User: A tryptophan on one of the target's helices lies at the binding site, near a strand and a helical surface rich in nonpolar side chains. The target is a barnase inhibitor from Pseudomonadota, and the binder is a 90-residue miniprotein.

Target: MRTVHVDGTKIKDWASFFDEFSSAFGFPDFFGRNMDAWIDCMTNLDEEFSSVYVQPGELVCVALDGAAEFKERCPDQFQAFVESAAFVNWRRLEIGEPAILVLSFNV

Starting binder: GKSYNVTAEAPKEKIEALAEELRPFLQEALFEGKVLIMSPPSGSYVPNDPGRVFLAAFFLVQDEEAEEVLKKIEEIAKKYGVEVEIVNKN

Backbone model:
Amino acid sequence: MRTVHVDGTKIKDWASFFDEFSSAFGFPDFFGRNMDAWIDCMTNLDEEFSSVYVQPGELVCVALDGAAEFKERCPDQFQAFVESAAFVNWRRLEIGEPAILVLSFNV
Amino acid sequence: GKSYNVTAEAPKEKIEALAEELRPFLQEALFEGKVLIMSPPSGSYVPNDPGRVFLAAFFLVQDEEAEEVLKKIEEIAKKYGVEVEIVNKN
Repeated sequence: MRTVHVDGTKIKDWASFFDEFSSAFGFPDFFGRNMDAWIDCMTNLDEEFSSVYVQPGELVCVALDGAAEFKERCPDQFQAFVESAAFVNWRRLEIGEPAILVLSFNV
Repeated sequence: GKSYNVTAEAPKEKIEALAEELRPFLQEALFEGKVLIMSPPSGSYVPNDPGRVFLAAFFLVQDEEAEEVLKKIEEIAKKYGVEVEIVNKN
């Protein structure tokens, strides 16, 4: 399991949400800065072109630091994060690939 | 902590209702420090069985919280008429 920390104390809007995830996961420069693009990047973390690369079958733990502050400040971004993480796993299971995302909150 | 897999197979509408309640429950358990790691509840269509969905979730729970968390998951599943299988992975 590979753990990637995302600093929730730095997220205050959609721009900073995409900045912090892009920085933590090393999304490519052409990252579209929307939730569809976020889902695509996170779905492909077991691909060799991913900066945060994991072996097939390995889990990625998204450790959200300052999770309570992030949720209180940015309820829409927080809800989109949890829902999209679930959708990444659904999408992989639909094509016969193992789930890849697990979540941890550091409050 | 104790690791658990939760699985279920049921009609799509029931699985969707179950997932809709399980997700915020596990999310709140993460905030409370009762659960340390969770996969968001996710699933896939059952091959050649339209209208049915297989659901899976994984979580790591504090030893002292496990009984309460499992009991609540079973209560939620019963509410939607879904039979769940919960397997310890430790």

How do they fit together?

Reply: That tryptophan, W90, meets binder S42 and V53. The binder's first helix lays R23, Q27, L30 and F31 against a patch including target F78, V82 and F105, while its second strand forms backbone hydrogen bonds with target L103 and S104. All structures and outcomes here come from computational prediction and evaluation of the interface, not from measurement. Each mutant is compared with the template, the best binder so far.

User: What does F31→W do?

Reply: It is predicted to impair binding. Binder F31 nestles among target A67, A68, K71, F78, F105 and V107, whereas the mutant has no reliable placement. The larger indole may not fit that space.

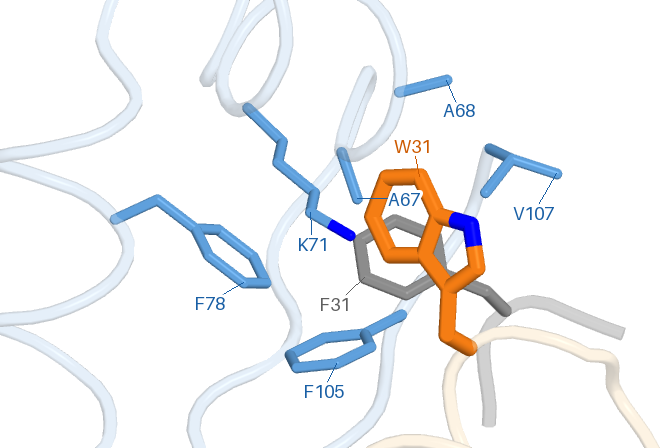
F31→W near target A67, A68, K71, F78, F105 and V107, with the old side chain gray, the new one orange and target residues blue. Only one of the repeated predictions is pictured each time, with dashes for its possible hydrogen bonds; a bond that most other predictions lack is treated as absent in the text.

User: And P41→D?

Reply: Predicted binding is reduced. This loop proline only grazes target A86, and with aspartate the binding mode becomes uncertain. Proline may matter more for shaping the loop than for its own contact.

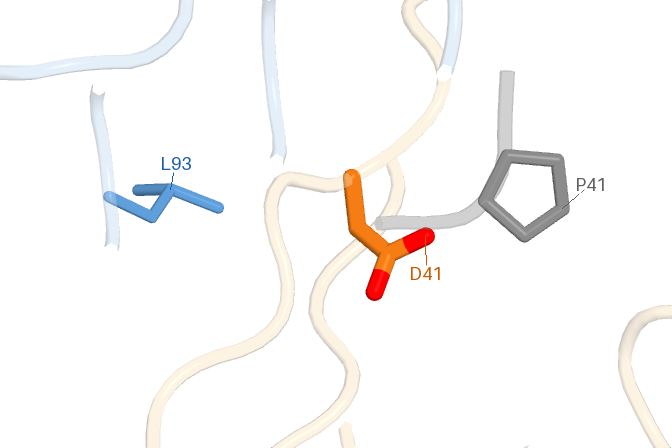
P41→D laid onto the template's pose, with target L93.

User: What about Q27→L?

Reply: It is predicted to stabilize the complex. In the binder's first helix, glutamine lies against target F78 and F105; leucine keeps F105 and trades F78 for V82. A nonpolar side chain probably suits this greasy patch better than an amide that needs hydrogen-bond partners. This mutant becomes the template.

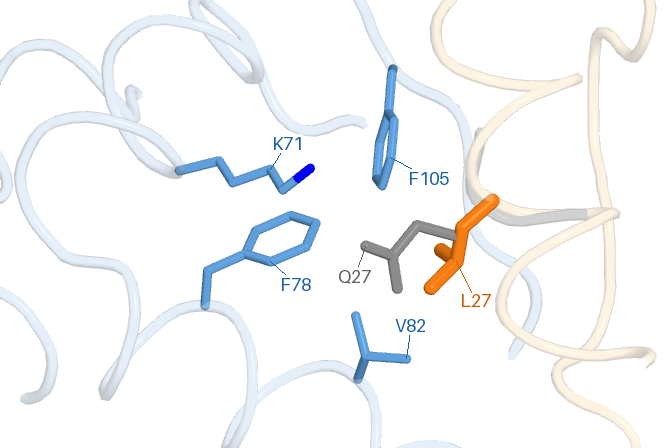
Q27→L with target K71, F78, V82 and F105.

User: How does S42→I fare?

Reply: It is expected to hurt badly. Serine, in the binder's third strand, hydrogen-bonds to the backbone of target A86 and rests against N89 and W90. Isoleucine removes the hydroxyl and adds branched bulk, and either could explain why no dependable complex emerges.

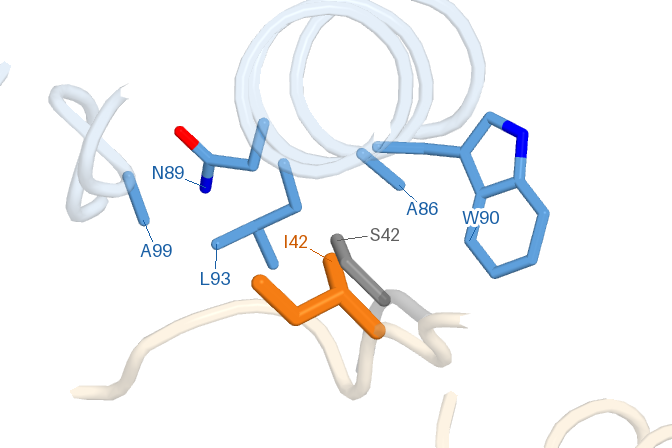
S42→I with target A86, N89, W90, L93 and A99.

User: What happens with L27→N?

Reply: Predicted binding is sharply reduced. Leucine covers target V82 and F105, while the asparagine mutant cannot be docked with confidence. As with glutamine, a polar amide seems a poorer match here, and this one has less reach.

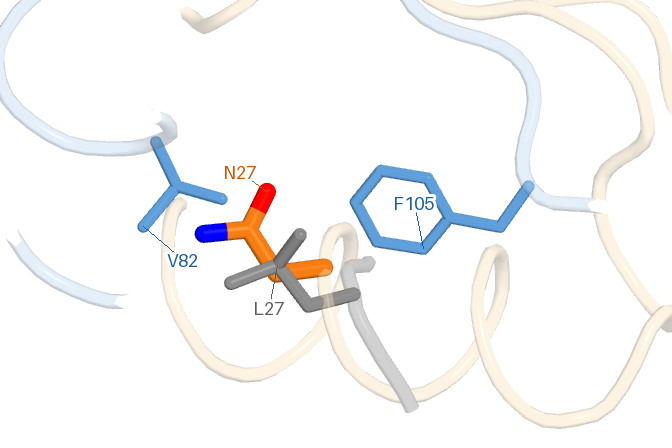
L27→N with target V82 and F105.

User: And S39→N + S42→T?

Reply: The pair is predicted to destabilize the complex greatly. Binder S39, in the second strand, brushes target N89, L101 and V102, and S42 bonds to the A86 backbone. The mutant's placement is unresolved. Threonine keeps a hydroxyl, but both replacements are larger, so crowding at either position is possible.

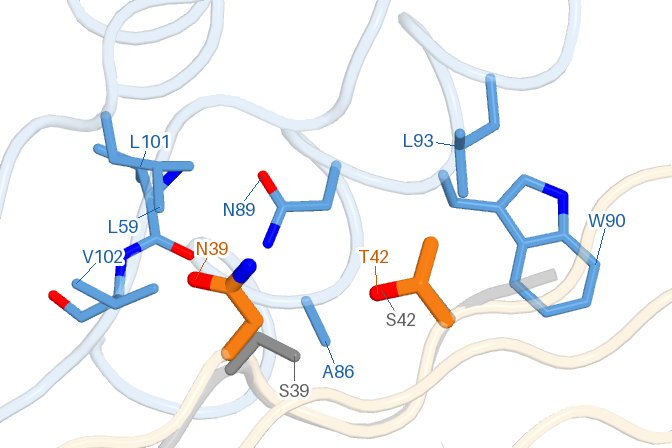
S39→N + S42→T laid onto the template's pose, with target residues including A86, N89, W90, L101 and V102.

User: What about L30→Y + I37→L?

Reply: Together they are expected to hurt severely. In the template, helical L30 touches target L103 and F105, and strand residue I37 touches target M1 and V102. The mutant yields no trustworthy arrangement. Tyrosine adds bulk, and leucine gives up the beta branching that favors strands, but their effects cannot be separated.

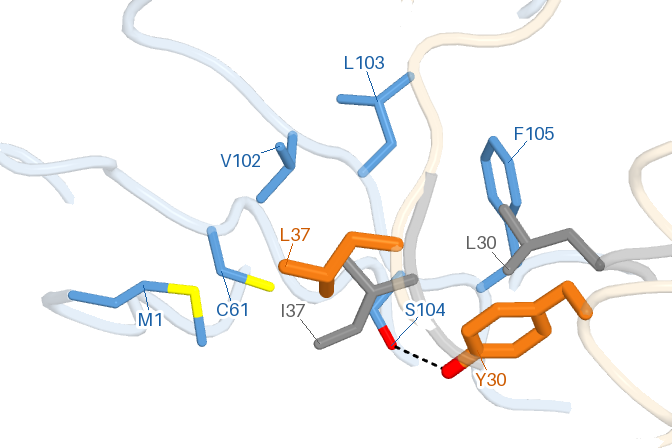
L30→Y + I37→L with target M1, C61, V102, L103, S104 and F105.

User: What does L30→A do?

Reply: It is predicted to impair binding substantially. Alanine suits a helix, but its methyl group probably falls short of target L103 and F105, which leucine reaches. The model no longer settles on a clear binding mode.

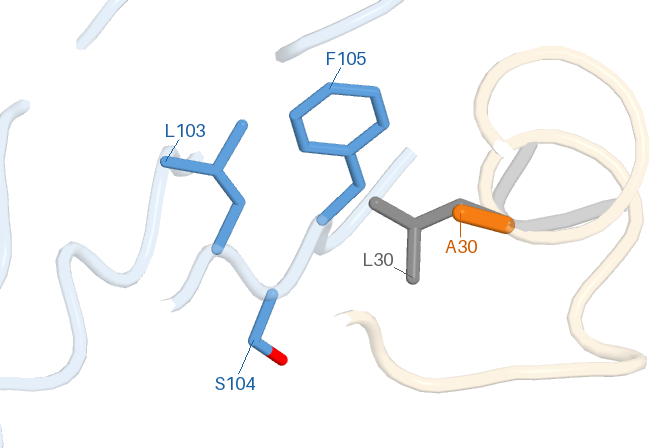
L30→A laid onto the template's pose, with target L103, S104 and F105.

User: And L30→F?

Reply: Predicted binding is greatly reduced, and the docking is again uncertain. Phenylalanine is nonpolar, but flatter and larger than leucine. Taken with alanine, this suggests that the space beside target L103 and F105 selects for size and shape as well as greasiness.

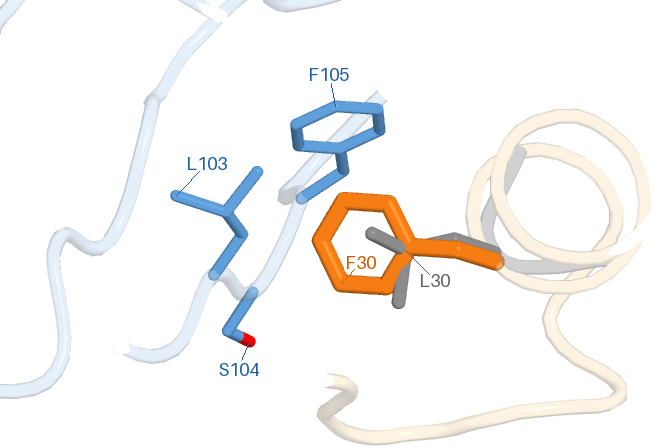
L30→F laid onto the template's pose, with target L103, S104 and F105.

User: How about L36→I + P41→K?

Reply: This mutant is predicted to destabilize the complex severely, with no convincing placement. Binder L36 bonds to target S104 through its backbone, which isoleucine could also do, and P41 only skims target A86. Losing proline's constraint would fit the aspartate result, though neither substitution is isolated.

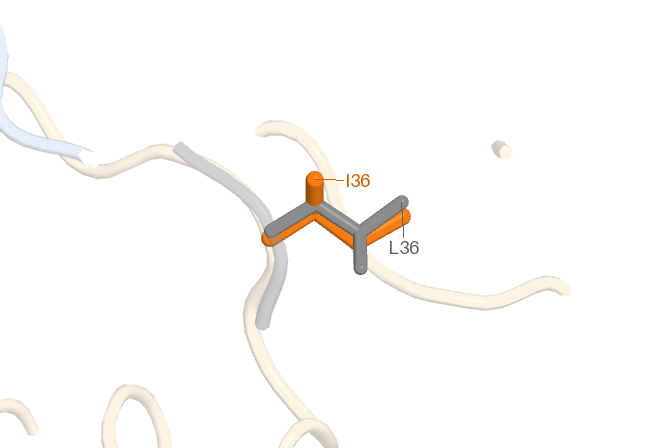
L36→I from this mutant laid onto the template's pose, with no target residue close enough to draw.

User: What comes of S44→R + F58→M?

Reply: The pair is predicted to improve binding greatly. In the binder's third strand, S44 touches target L93 and E94, while arginine keeps only L93. In the fourth strand, F58 touches target V102, and methionine reaches L59 as well. Flexible methionine may fit this nonpolar surface better, and arginine's long stem may cover L93, but no salt bridge to E94 appears. Neither can take sole credit, and both enter the template.

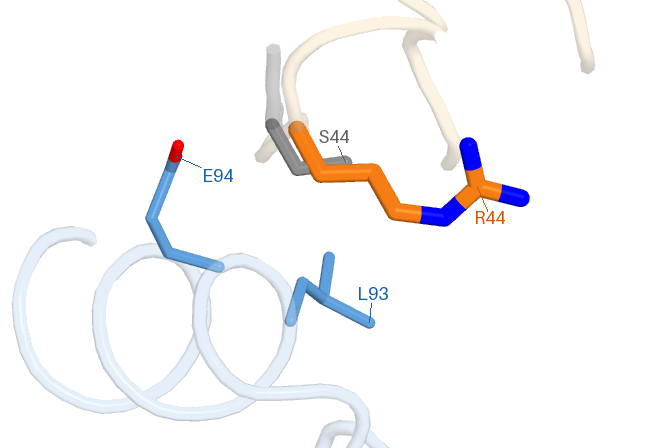
S44→R from this mutant, with target L93 and E94.

User: And S39→V?

Reply: It is expected to hurt considerably. Serine makes only glancing contact with target N89, L101 and V102, yet the valine mutant has no well-defined docking. Room may be tight beside the paired strands, which would also fit the earlier mutant containing N39.

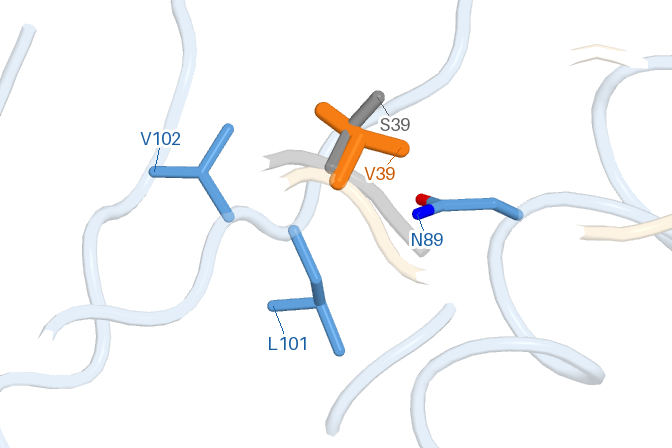
S39→V with target N89, L101 and V102.

User: What about R44→K?

Reply: Predicted binding is essentially unchanged. Lysine keeps arginine's contact with target L93 and also touches E94, with no clear benefit. Both offer a long stem and a positive tip, so they seem interchangeable here. The template keeps arginine.

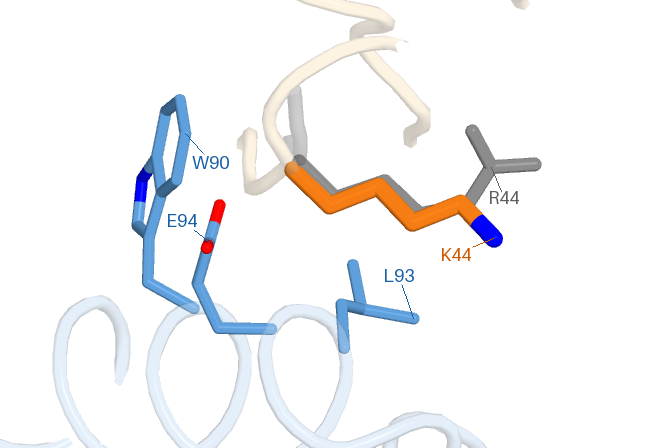
R44→K with target W90, L93 and E94.

User: What does P47→E do?

Reply: It is expected to help. Neither proline nor glutamate at this binder loop position makes a lasting contact with the target, although binder M38 now packs against target L103. A small shift in the binder is possible, but local contacts do not explain the gain. E47 joins the template.

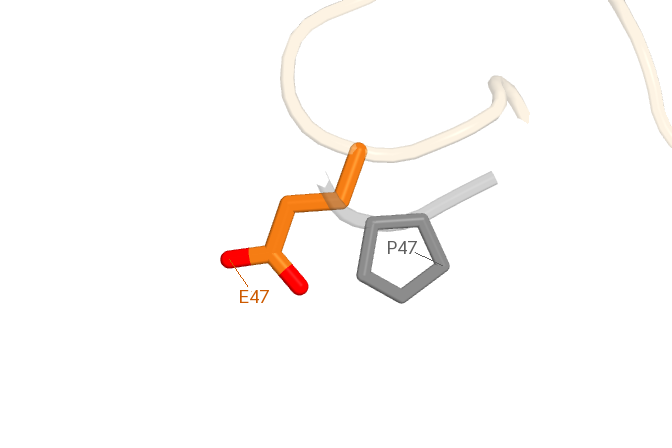
P47→E, with no target residue close enough to draw.

User: And L36→N + Y45→W?

Reply: Predicted binding is steeply reduced, and the mutant's position is in doubt. Binder L36 and Y45 use their backbones to hydrogen-bond with target S104 and E94, respectively. The replacements keep those backbone groups, so the cause may be indirect, such as asparagine's weak preference for strands or tryptophan's bulk.

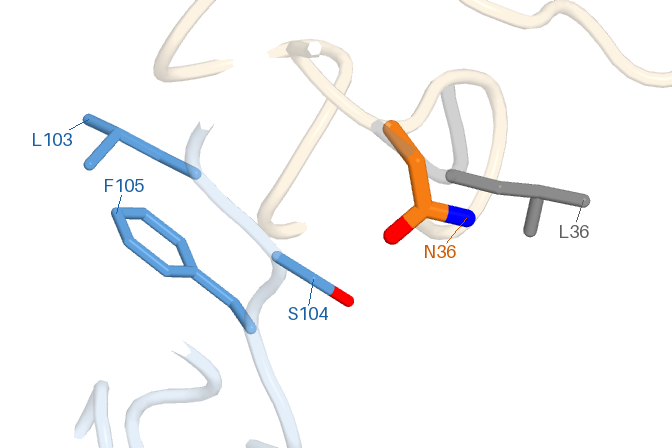
L36→N from this mutant laid onto the template's pose, with target L103, S104 and F105.

User: How does S42→I fare on the current template?

Reply: It is predicted to impair binding, though less than before. Serine here rests on target N89 and W90, without its earlier hydrogen bond. Isoleucine touches A86, N89 and L93 instead, and binder G43 gains a backbone hydrogen bond to W90. However, binder M38 loses its packing on L103, and binder V53 leaves W90. The larger side chain seems to make its contacts at the expense of the surrounding fit.

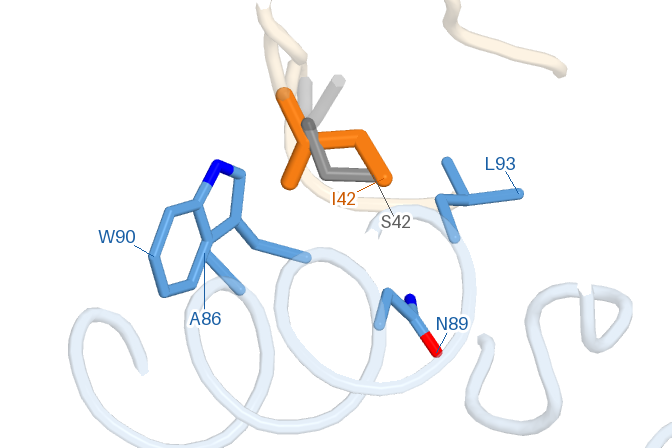
S42→I with target A86, N89, W90 and L93.

User: What about N5→T + S42→I?

Reply: The combination is predicted to destabilize the complex greatly. Isoleucine again trades target W90 for A86 and L93, and the same M38 and V53 packing disappears. Binder P40 also loses target A85. Position 5, in the binder's first strand, has no consistent target contact with either side chain, so any added cost of threonine is presumably indirect.

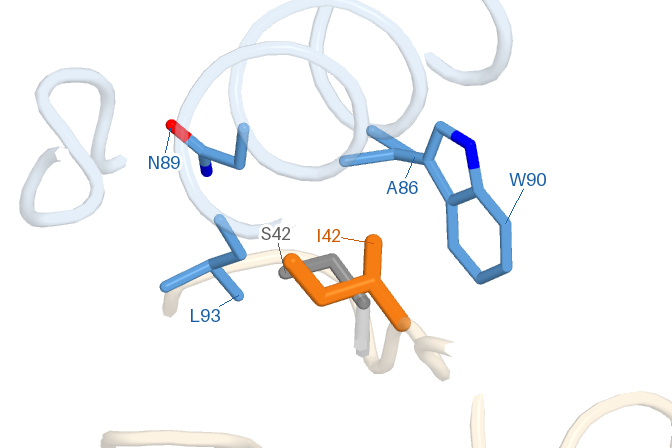
S42→I from this mutant, with target A86, N89, W90 and L93.

User: And V53→A?

Reply: Predicted binding stays about the same. Shortening this side chain in the binder's fourth strand removes its contact with target W90, while binder L30 picks up target S104. The valine contact appears dispensable, so its loss alone is unlikely to explain the I42 results. The template keeps valine.

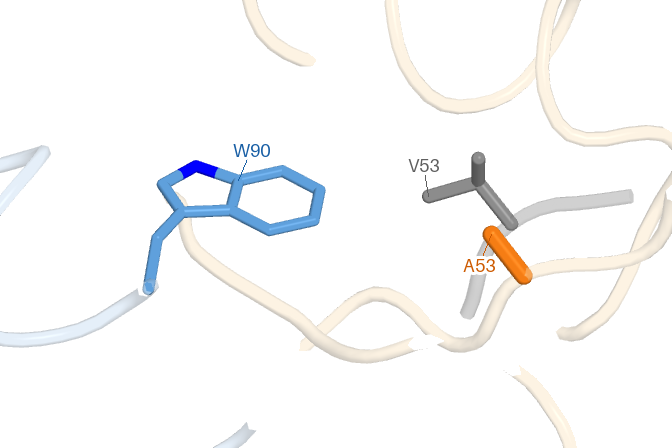
V53→A with target W90.

User: What does F31→Y do?

Reply: It is expected to hurt greatly. Binder F31 sits among target A67, A68, K71, F78 and F105, and with tyrosine no credible complex is found. The added hydroxyl may lack room or a hydrogen-bond partner. Together with tryptophan, this points to a pocket that closely fits phenylalanine.

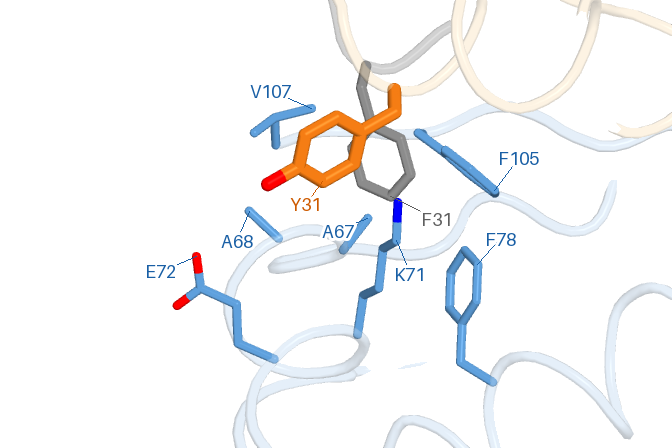
F31→Y with target A67, A68, K71, E72, F78, F105 and V107.

User: Which design is best overall?

Reply: The one carrying Q27→L + S44→R + P47→E + F58→M. Its predicted binding is greatly improved over the start, and its interface is modelled with confidence.

Final binder: GKSYNVTAEAPKEKIEALAEELRPFLLEALFEGKVLIMSPPSGRYVENDPGRVFLAAMFLVQDEEAEEVLKKIEEIAKKYGVEVEIVNKN

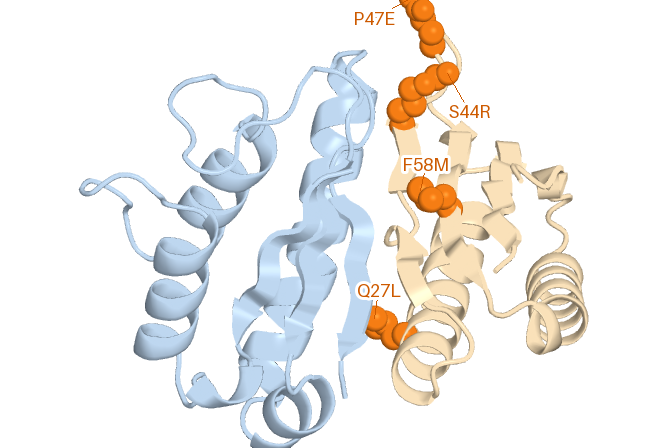
The whole final complex, with the target pale blue, the binder pale orange and side chains that differ from the start as orange spheres.

User: What does this target want from a binder?

Reply: The predictions favor closely fitted nonpolar side chains on the binder's first helix: L27 against target V82 and F105, L30 against L103 and F105, and F31 in the pocket including F78. Avoid amides at 27, much smaller or aromatic residues at 30, and enlarged rings at 31.

They also favor keeping the strand pairing, with binder L36 and M38 bonded to target S104 and L103, and I37 against target M1 and V102. Near target A86, N89 and W90, keep the binder's compact run of S39, P40, P41 and S42, avoiding branched bulk at either serine.

Arginine or lysine suits binder position 44 over target L93, with the Y45 backbone bonded to target E94. M58 near target V102 is supported only in combination with R44, and E47 is favored for reasons that remain unclear. Position 53 tolerates valine or alanine, so the predictions favor preserving the overall fit above keeping every contact with W90.